# Designing a Minibinder Against a DUF3833 Family Protein

A single tryptophan, set in a loop, is the most distinctive residue of the site studied here. Broad, flat and aromatic, it sits beside a patch of greasy side chains on a DUF3833 family protein from Nitrotoga; the sequence shown may be one domain of that protein. The binder is a 75-residue minibinder with a leading loop and three helices. Structures and binding outcomes alike are computed, not measured.

Target sequence: MSGCFQQIVLVTSLLMSLAAHSQSEEKAFVPDEVFAGRSEGKGEMQLFLGKNRPFTVESLGATQADGRFKLEQNVQFEGEPVQSRSWMIWQTTPGHYTATLTEASGLVVGHTEGSRLTLRYPLNNWGLVMHQILDLTHDGKTVLNYGSIRFLGIPIGQLRETIQLTH

Starting binder sequence: MDDEVDFSVDFLYELEGDDGEVLRSLFSALLFLMERMEDAEEDEDEEERELLKDAAAVLRREIVRNYRRLRRRAQ

This is the structural model for those sequences.
Amino acid sequence: MSGCFQQIVLVTSLLMSLAAHSQSEEKAFVPDEVFAGRSEGKGEMQLFLGKNRPFTVESLGATQADGRFKLEQNVQFEGEPVQSRSWMIWQTTPGHYTATLTEASGLVVGHTEGSRLTLRYPLNNWGLVMHQILDLTHDGKTVLNYGSIRFLGIPIGQLRETIQLTH
Amino acid sequence: MDDEVDFSVDFLYELEGDDGEVLRSLFSALLFLMERMEDAEEDEDEEERELLKDAAAVLRREIVRNYRRLRRRAQ
Repeated sequence: MSGCFQQIVLVTSLLMSLAAHSQSEEKAFVPDEVFAGRSEGKGEMQLFLGKNRPFTVESLGATQADGRFKLEQNVQFEGEPVQSRSWMIWQTTPGHYTATLTEASGLVVGHTEGSRLTLRYPLNNWGLVMHQILDLTHDGKTVLNYGSIRFLGIPIGQLRETIQLTH
Repeated sequence: MDDEVDFSVDFLYELEGDDGEVLRSLFSALLFLMERMEDAEEDEDEEERELLKDAAAVLRREIVRNYRRLRRRAQ
């Protein structure tokens, strides 16, 4: 129980720093400009019928020469030790993304729509799946993240996270 | 995998009486099976894994059926 869900929360804040070689449009989500270097998230996760679990995330991202983005994160649930994780993220077609995550059981897929990034990825091989919606605020300084954790298509938990950007 | 269900979690928490207890109990059982499936994966117990998948599918159907019935009644 605990390890799987700690990893779920870690994933939500990573993709906000994915911005290498962005195809930016007016008012588009442009994470590479605001996520360069460090960012910090604070939020809470709640499995339905369970306790609310506050957490923090510290992230450090770097664009690689081939356009892929490497992101390192440290996540801490209240009362628990810090856990680290890593991502490799790339754009597959304009507005569409793929990533690997050490703890995910398969590829992350995502797409952008204006200032919004939508993600979906499997957390295990049995139908546990994360769905996320990440919205960049108009001032460009904050990302609001809402996640829905689903088992066999049924939402069994949720998370909400606010990510403060270093700019 | 399985089709996604448009589920209101607030509705699940707001249900009172026997209807709420039944649906939440089915939900708790599904979460229990999820944990057992994680254990079976770690133990590489394919036979148990298959049995748990079948049980979870039945339980999912019951949850969806009950949720939709109760949602319609509340409209």

The tryptophan is the target's W126. In the starting model, the binder's M37 and E41, both on helix 2, rest against it. Around it lie the target's F48, L128, F151, I154, P155 and I156, which meet mostly nonpolar binder residues such as F27, L30, L31 and M34. Polar contacts frame this patch: the binder's E4 pairs with the target's R120 and H131, the backbone of V5 hydrogen-bonds to R150 and G153, and the side chain of R60 hydrogen-bonds to the backbone of L152. Each mutant below is compared with the incumbent, the best design so far.

## 1. V5L

The mutation lengthens a nonpolar side chain in the binder's leading loop. With V5L in place, predicted binding stays level, and the incumbent keeps V5.

In the incumbent, the backbone of V5 hydrogen-bonds to the target's R150 and G153. L5 keeps the bond to R150 but loses the one to G153, touching that glycine through side-chain packing instead. Elsewhere, E41 gains a hydrogen bond to W126 while E4 loses its bond to H131. These gains and losses plausibly offset one another.

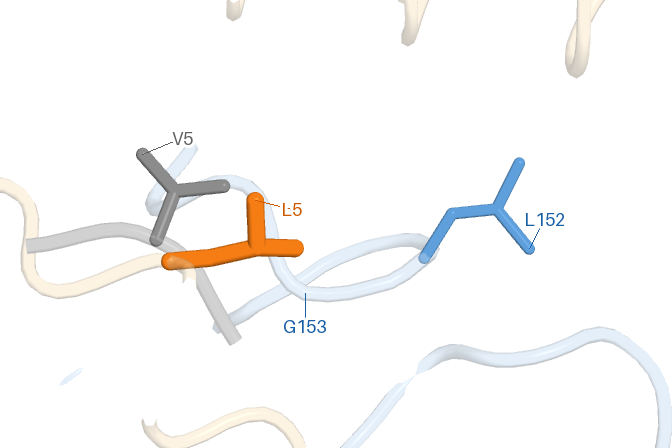
The V5L mutation, with the old side chain in gray, the new one in orange and the target's L152 and G153 in blue. Dashes in these pictures mark polar contacts in a single prediction; only those that persist from model to model count as bonds in the text.

## 2. D3Y, V5R, V64N

Two of these mutations fall in the leading loop and the third on helix 3. Regarding the target, the D3Y, V5R, V64N mutant is predicted to be a far worse binder than the incumbent, and it is set aside.

Before the change, D3 makes only slight contact with L152 and G153, V5 holds its two backbone hydrogen bonds, and V64 has no lasting contact. Afterward, the model no longer places any of the three reliably against the target. One possible reason is charge: R5 brings a positive group close to the target's own R150. Because the mutations come together, none can be blamed individually.

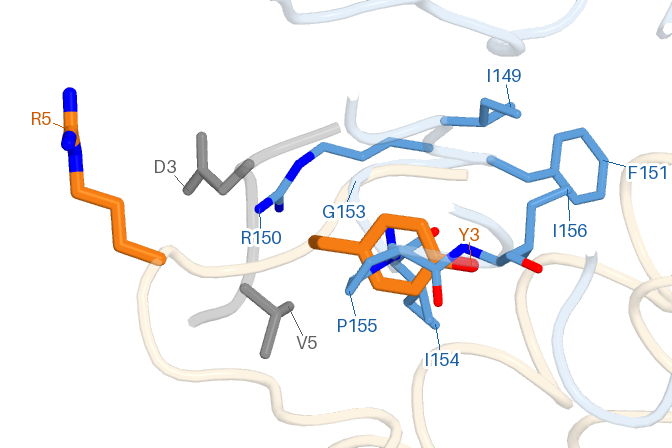
The D3Y and V5R mutations, laid onto the earlier design's pose, near the target's R150, G153 and I154.

## 3. F7M

This mutation exchanges an aromatic ring for a flexible, sulfur-containing chain at the end of the leading loop. The F7M mutant of this binder is, by prediction, a stronger binder than the incumbent. It becomes the new incumbent, so M7 is carried forward.

Both F7 and M7 lie against the target's I154 and P155, so the direct contacts are unchanged in kind. The differences appear next door, where E4 now rests on H131 and V5 reaches G153 and I154 with its side chain. Perhaps the slimmer methionine lets the loop settle more closely, though the contacts only suggest this.

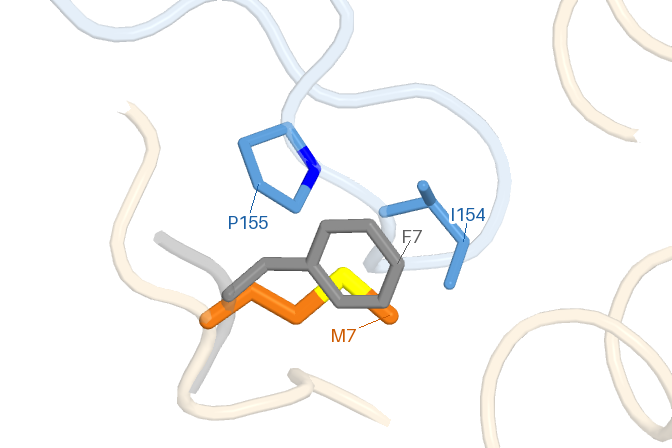
The F7M mutation beside the target's I154 and P155.

## 4. R24F

Here a long, positively charged residue on helix 2 becomes a flat aromatic one. With R24F in place, predicted binding stays level, and R24 remains in the incumbent.

R24 lies along the target's F48 and L49; F24 keeps only L49. Both target residues are nonpolar and offer the arginine's charge no evident partner, so giving up that charge probably costs little. The aromatic ring, for its part, finds no additional surface to cover.

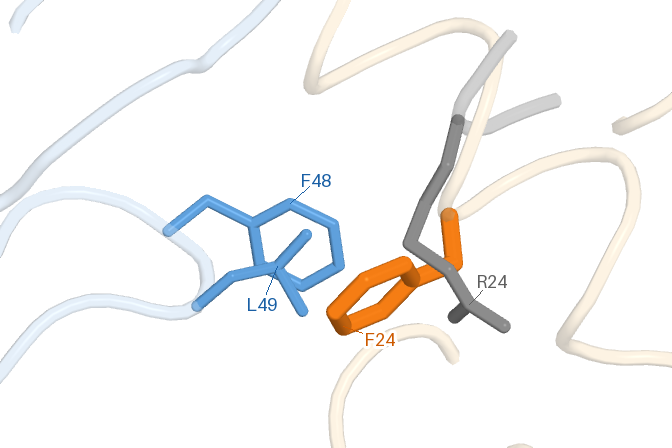
The R24F mutation beside the target's F48 and L49.

## 5. M7L, S25D, N66T

The first mutation is in the leading loop, the second on helix 2 and the third on helix 3. Regarding the target, the M7L, S25D, N66T mutant is predicted to be a far worse binder than the incumbent, which stands unchanged.

M7 covers both I154 and P155, whereas L7 covers only P155. Positions 25 and 66 have no lasting target contact before or after. Other contacts shift: E4 leaves H131, and both Y13 and R24 leave F48, while V9 moves onto F48. The shorter reach of L7 may contribute, but the contacts do not account for so large a drop, and the three mutations are not separated.

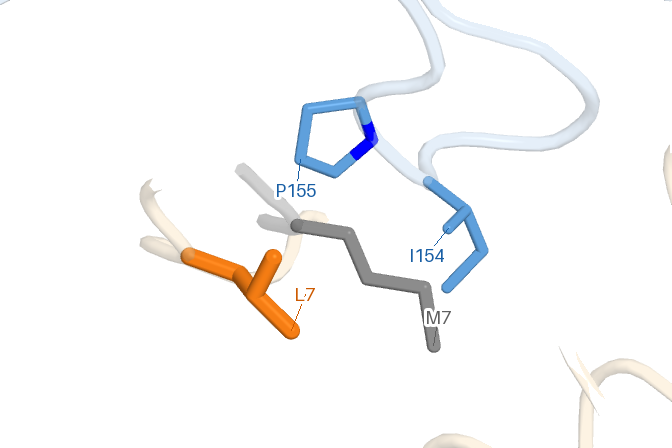
The M7L mutation beside the target's I154 and P155.

## 6. M34Y

This mutation places a tyrosine in the middle of helix 2, where the incumbent has a methionine. The M34Y mutant of this binder is predicted to be a weaker binder than the incumbent, and M34 stays.

M34 sits against the target's F151 and I156. Y34 keeps F151, gives up I156, and picks up W126 and L128; Y13 also gains a hydrogen bond to the backbone of L49. The mutant therefore has more listed contacts yet a poorer prediction. A likely reason is that the bulkier, more polar tyrosine suits this greasy spot less well than methionine.

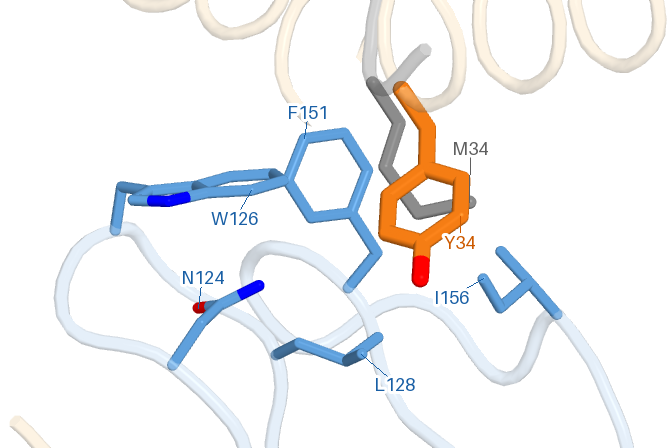
The M34Y mutation beside the target's W126, L128, F151 and I156.

## 7. K53Y

The mutation trades a charged lysine on helix 3 for an aromatic tyrosine. With K53Y in place, predicted binding rises. The mutant becomes the incumbent, now carrying M7 and Y53.

K53 has no lasting contact with the target, while Y53 lies against W126 and L152. Nearby, A56 gains contact with F151, and V5 loses its packing against G153. The natural inference is that an idle charged side chain has been replaced by an aromatic one able to cover nonpolar surface, including the tryptophan.

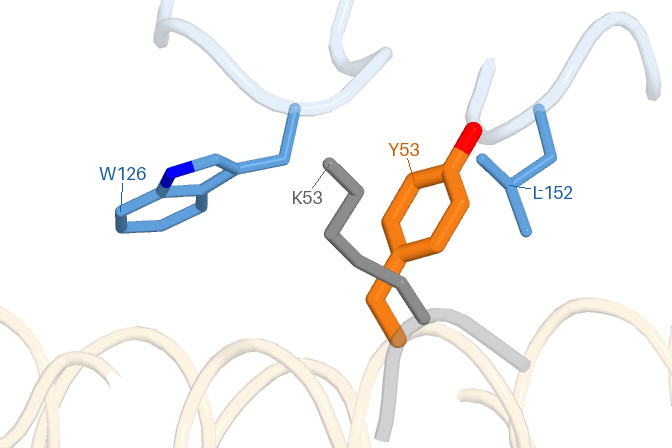
The K53Y mutation beside the target's W126 and L152.

## 8. V5F, A56V, I63L

One mutation is in the leading loop and two are on helix 3; all three keep the side chain nonpolar. Regarding the target, the V5F, A56V, I63L mutant is predicted to be a far worse binder than the incumbent, and it is not carried forward.

F5 keeps the backbone hydrogen bond to R150 and the contact with I154, but loses the bond to G153. V56 still meets F151, and L63 still meets I154. Farther off, V9 leaves P155, and L12 and R24 leave F48. Losing the G153 bond cannot be the whole story, since V5L loses it too and holds level. Added bulk may disturb the fit, but no single mutation can be held responsible.

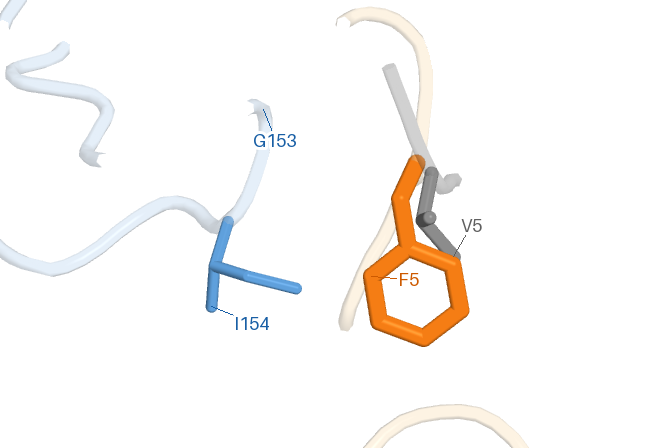
The V5F mutation beside the target's G153 and I154, with the old binder laid onto the new pose.

## 9. Y13F, L31Y, A56S

These mutations touch all three helices: one removes a hydroxyl group and two add one. The Y13F, L31Y, A56S mutant of this binder is predicted to be no different from the incumbent in binding, so the incumbent stays as it is.

Y13 touches F48, while F13 spreads over Q46, L47, F48 and Q158. L31 touches I156; Y31 adds F48 and L49, along with side-chain hydrogen bonds to the backbones of F48 and I156. S56 keeps its predecessor's contact with F151. The contacts grow in number without a predicted gain, and they do not explain why.

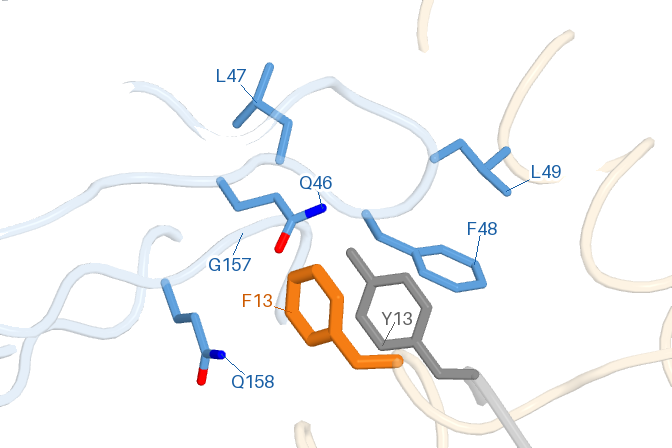
The Y13F mutation beside the target's Q46, L47, F48 and Q158.

## 10. M34Y

This is the same mutation as in section 6, now made in an incumbent that also has Y53. With M34Y in place, predicted binding falls, and M34 is retained.

The swap repeats itself: M34 meets F151 and I156, whereas Y34 meets W126, L128 and F151. This time I63 also loses its contact with I154. Since the prediction worsens in both backgrounds, the earlier inference holds: a larger, more polar side chain seems poorly suited to this position, even when it reaches the tryptophan.

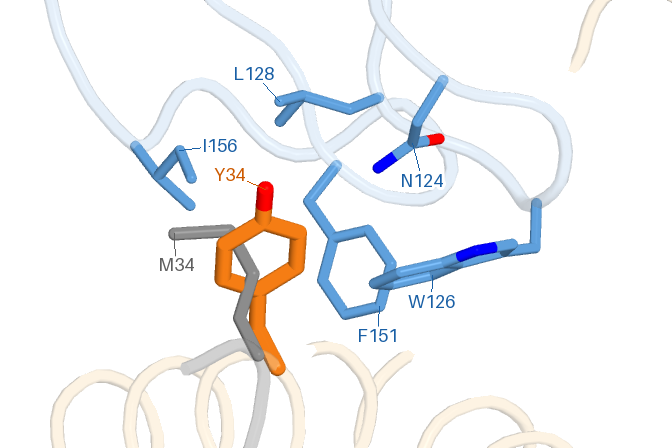
The M34Y mutation in the design carrying Y53, beside the target's W126, L128, F151 and I156.

## 11. V9T, M37Y, R60L

The mutations fall on helices 1, 2 and 3 respectively. Regarding the target, the V9T, M37Y, R60L mutant is predicted to be a far worse binder than the incumbent, and it is dropped.

In the incumbent, V9 rests on P155, M37 rests on W126, and R60 both hydrogen-bonds to the backbone of L152 and lies over L152 and I154. None of the replacements has a dependable modeled position at the interface. L60 cannot make a side-chain hydrogen bond, which may matter, but this mutant alone cannot separate that loss from the other two changes.

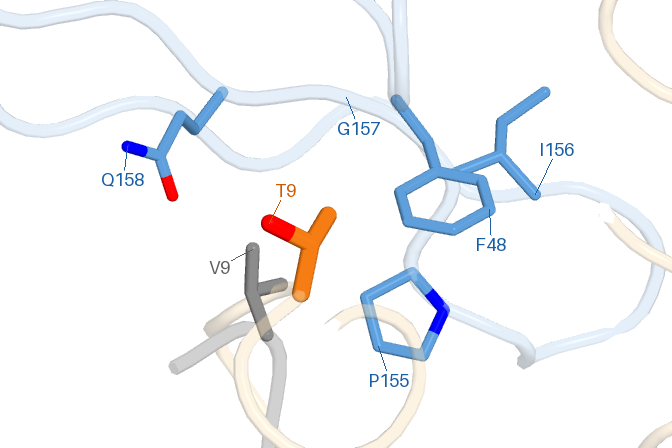
The V9T mutation beside the target's F48, P155 and Q158.

## 12. R60F

A single mutation on helix 3 replaces arginine with phenylalanine. The R60F mutant of this binder is predicted to be a far weaker binder than the incumbent, and R60 stays.

R60 combines a side-chain hydrogen bond to the backbone of L152 with packing over L152 and I154. F60 is large and nonpolar but cannot make that bond, and the model finds it no reliable placement. The inference is that this position needs polar reach as well as bulk. That would fit the R60L combination too, although its other mutations may also have done harm.

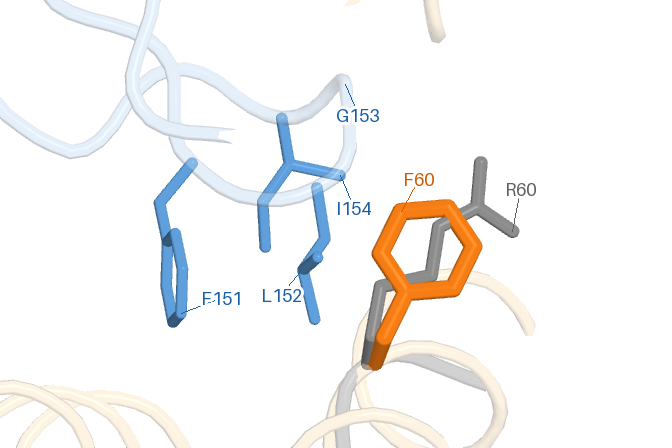
The R60F mutation, laid onto the earlier design's pose, beside the target's L152 and I154.

## 13. D3T, Y13F, R24I

One mutation is in the leading loop, one on helix 1 and one on helix 2. With D3T, Y13F and R24I in place, predicted binding falls, and the incumbent remains.

T3 makes the same faint contact with L152 and G153 as D3. F13 keeps F48 and adds Q46 and Q158. I24 holds L49 but loses F48, as F24 does in the level R24F mutant. A56 also loses contact with F151. The contacts give no clear reason for the decline, and the mutations are not tested apart here.

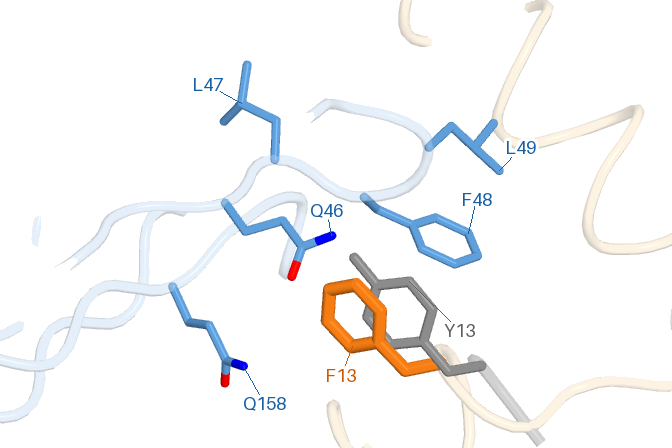
The Y13F mutation, from the mutant that also carries D3T and R24I, beside the target's Q46, F48 and Q158.

## 14. E38F, E41H, R49F

Two mutations lie on helix 2 and one on helix 3, and each replaces a residue that is charged in the incumbent. Regarding the target, the E38F, E41H, R49F mutant is predicted to be a better binder than the incumbent. It takes over that role, carrying F38, H41 and F49 along with M7 and Y53.

All three original residues rest against W126. F38 keeps that contact and adds L128, F49 keeps it, and H41 is left with only a glancing touch. M37 gains F151, while A56 loses it. Aromatic side chains plausibly suit the tryptophan better than charged ones, but the three mutations share the credit, and H41's part is unclear.

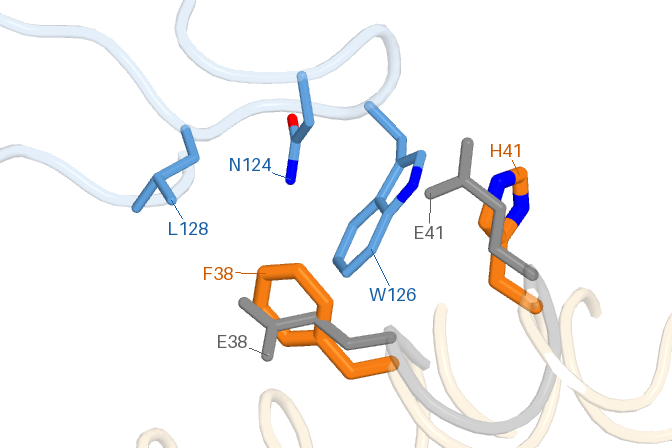
The E38F and E41H mutations beside the target's N124, W126 and L128.

## 15. L30F

This mutation enlarges a nonpolar residue on helix 2. The L30F mutant of this binder is predicted to be no different from the incumbent in binding, so L30 stays.

L30 covers F151 and I154. F30 covers both and extends to L152 and I156, while M1 gains contact with V129. The wider coverage brings no predicted benefit; perhaps leucine already fills the spot well enough.

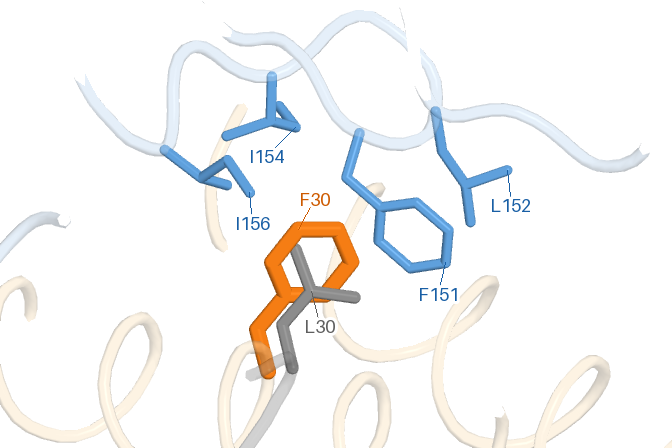
The L30F mutation beside the target's F151, L152, I154 and I156.

## The best design and what the target wants

The best design overall is the E38F, E41H, R49F mutant, which also carries F7M and K53Y. It is predicted to bind far better than the starting design.

Final binder sequence: MDDEVDMSVDFLYELEGDDGEVLRSLFSALLFLMERMFDAHEDEDEEEFELLYDAAAVLRREIVRNYRRLRRRAQ

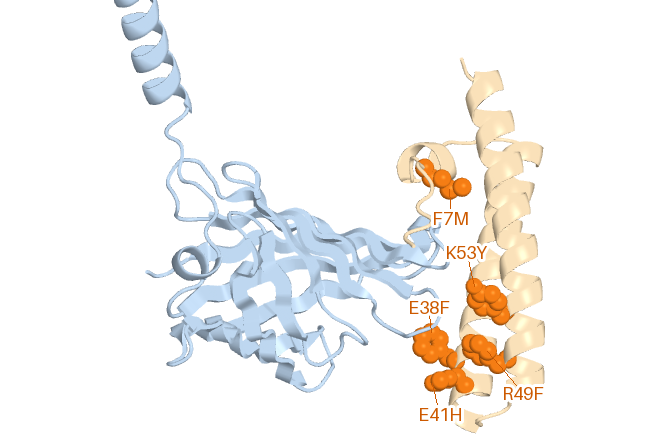
The whole final complex, with the target in pale blue, the binder in pale orange and the side chains that differ from the start as orange spheres.

The predictions favor a largely nonpolar binder face with a few well-placed polar contacts. Around W126, they favor aromatic side chains: Y53 helps on its own, while F38 and F49 help as part of a group. Against F151 and I156, they favor methionine at position 34, where tyrosine does worse twice. Against I154 and P155, they favor methionine over phenylalanine at position 7; leucine there is tested only in company, so its own effect is unknown.

R60 is the clearest polar requirement. Its side chain bonds to the backbone of L152 while covering nonpolar neighbors, and replacing it with phenylalanine alone is predicted to be very costly. At position 5, valine keeps backbone bonds to R150 and G153. Leucine is tolerated, while arginine and phenylalanine appear only in combinations that fare far worse, so caution is sensible but the cause is unproven.

Some positions look more forgiving. Phenylalanine is predicted to be neutral at both 24 and 30, and Y13F appears in one level combination and one worse one, which leaves it unsettled. The predictions advise against giving up R60's hydrogen bond or placing tyrosine at 34. They also warn against counting contacts as if each were a gain: M34Y and L30F both reach more of the target, and neither is predicted to bind better.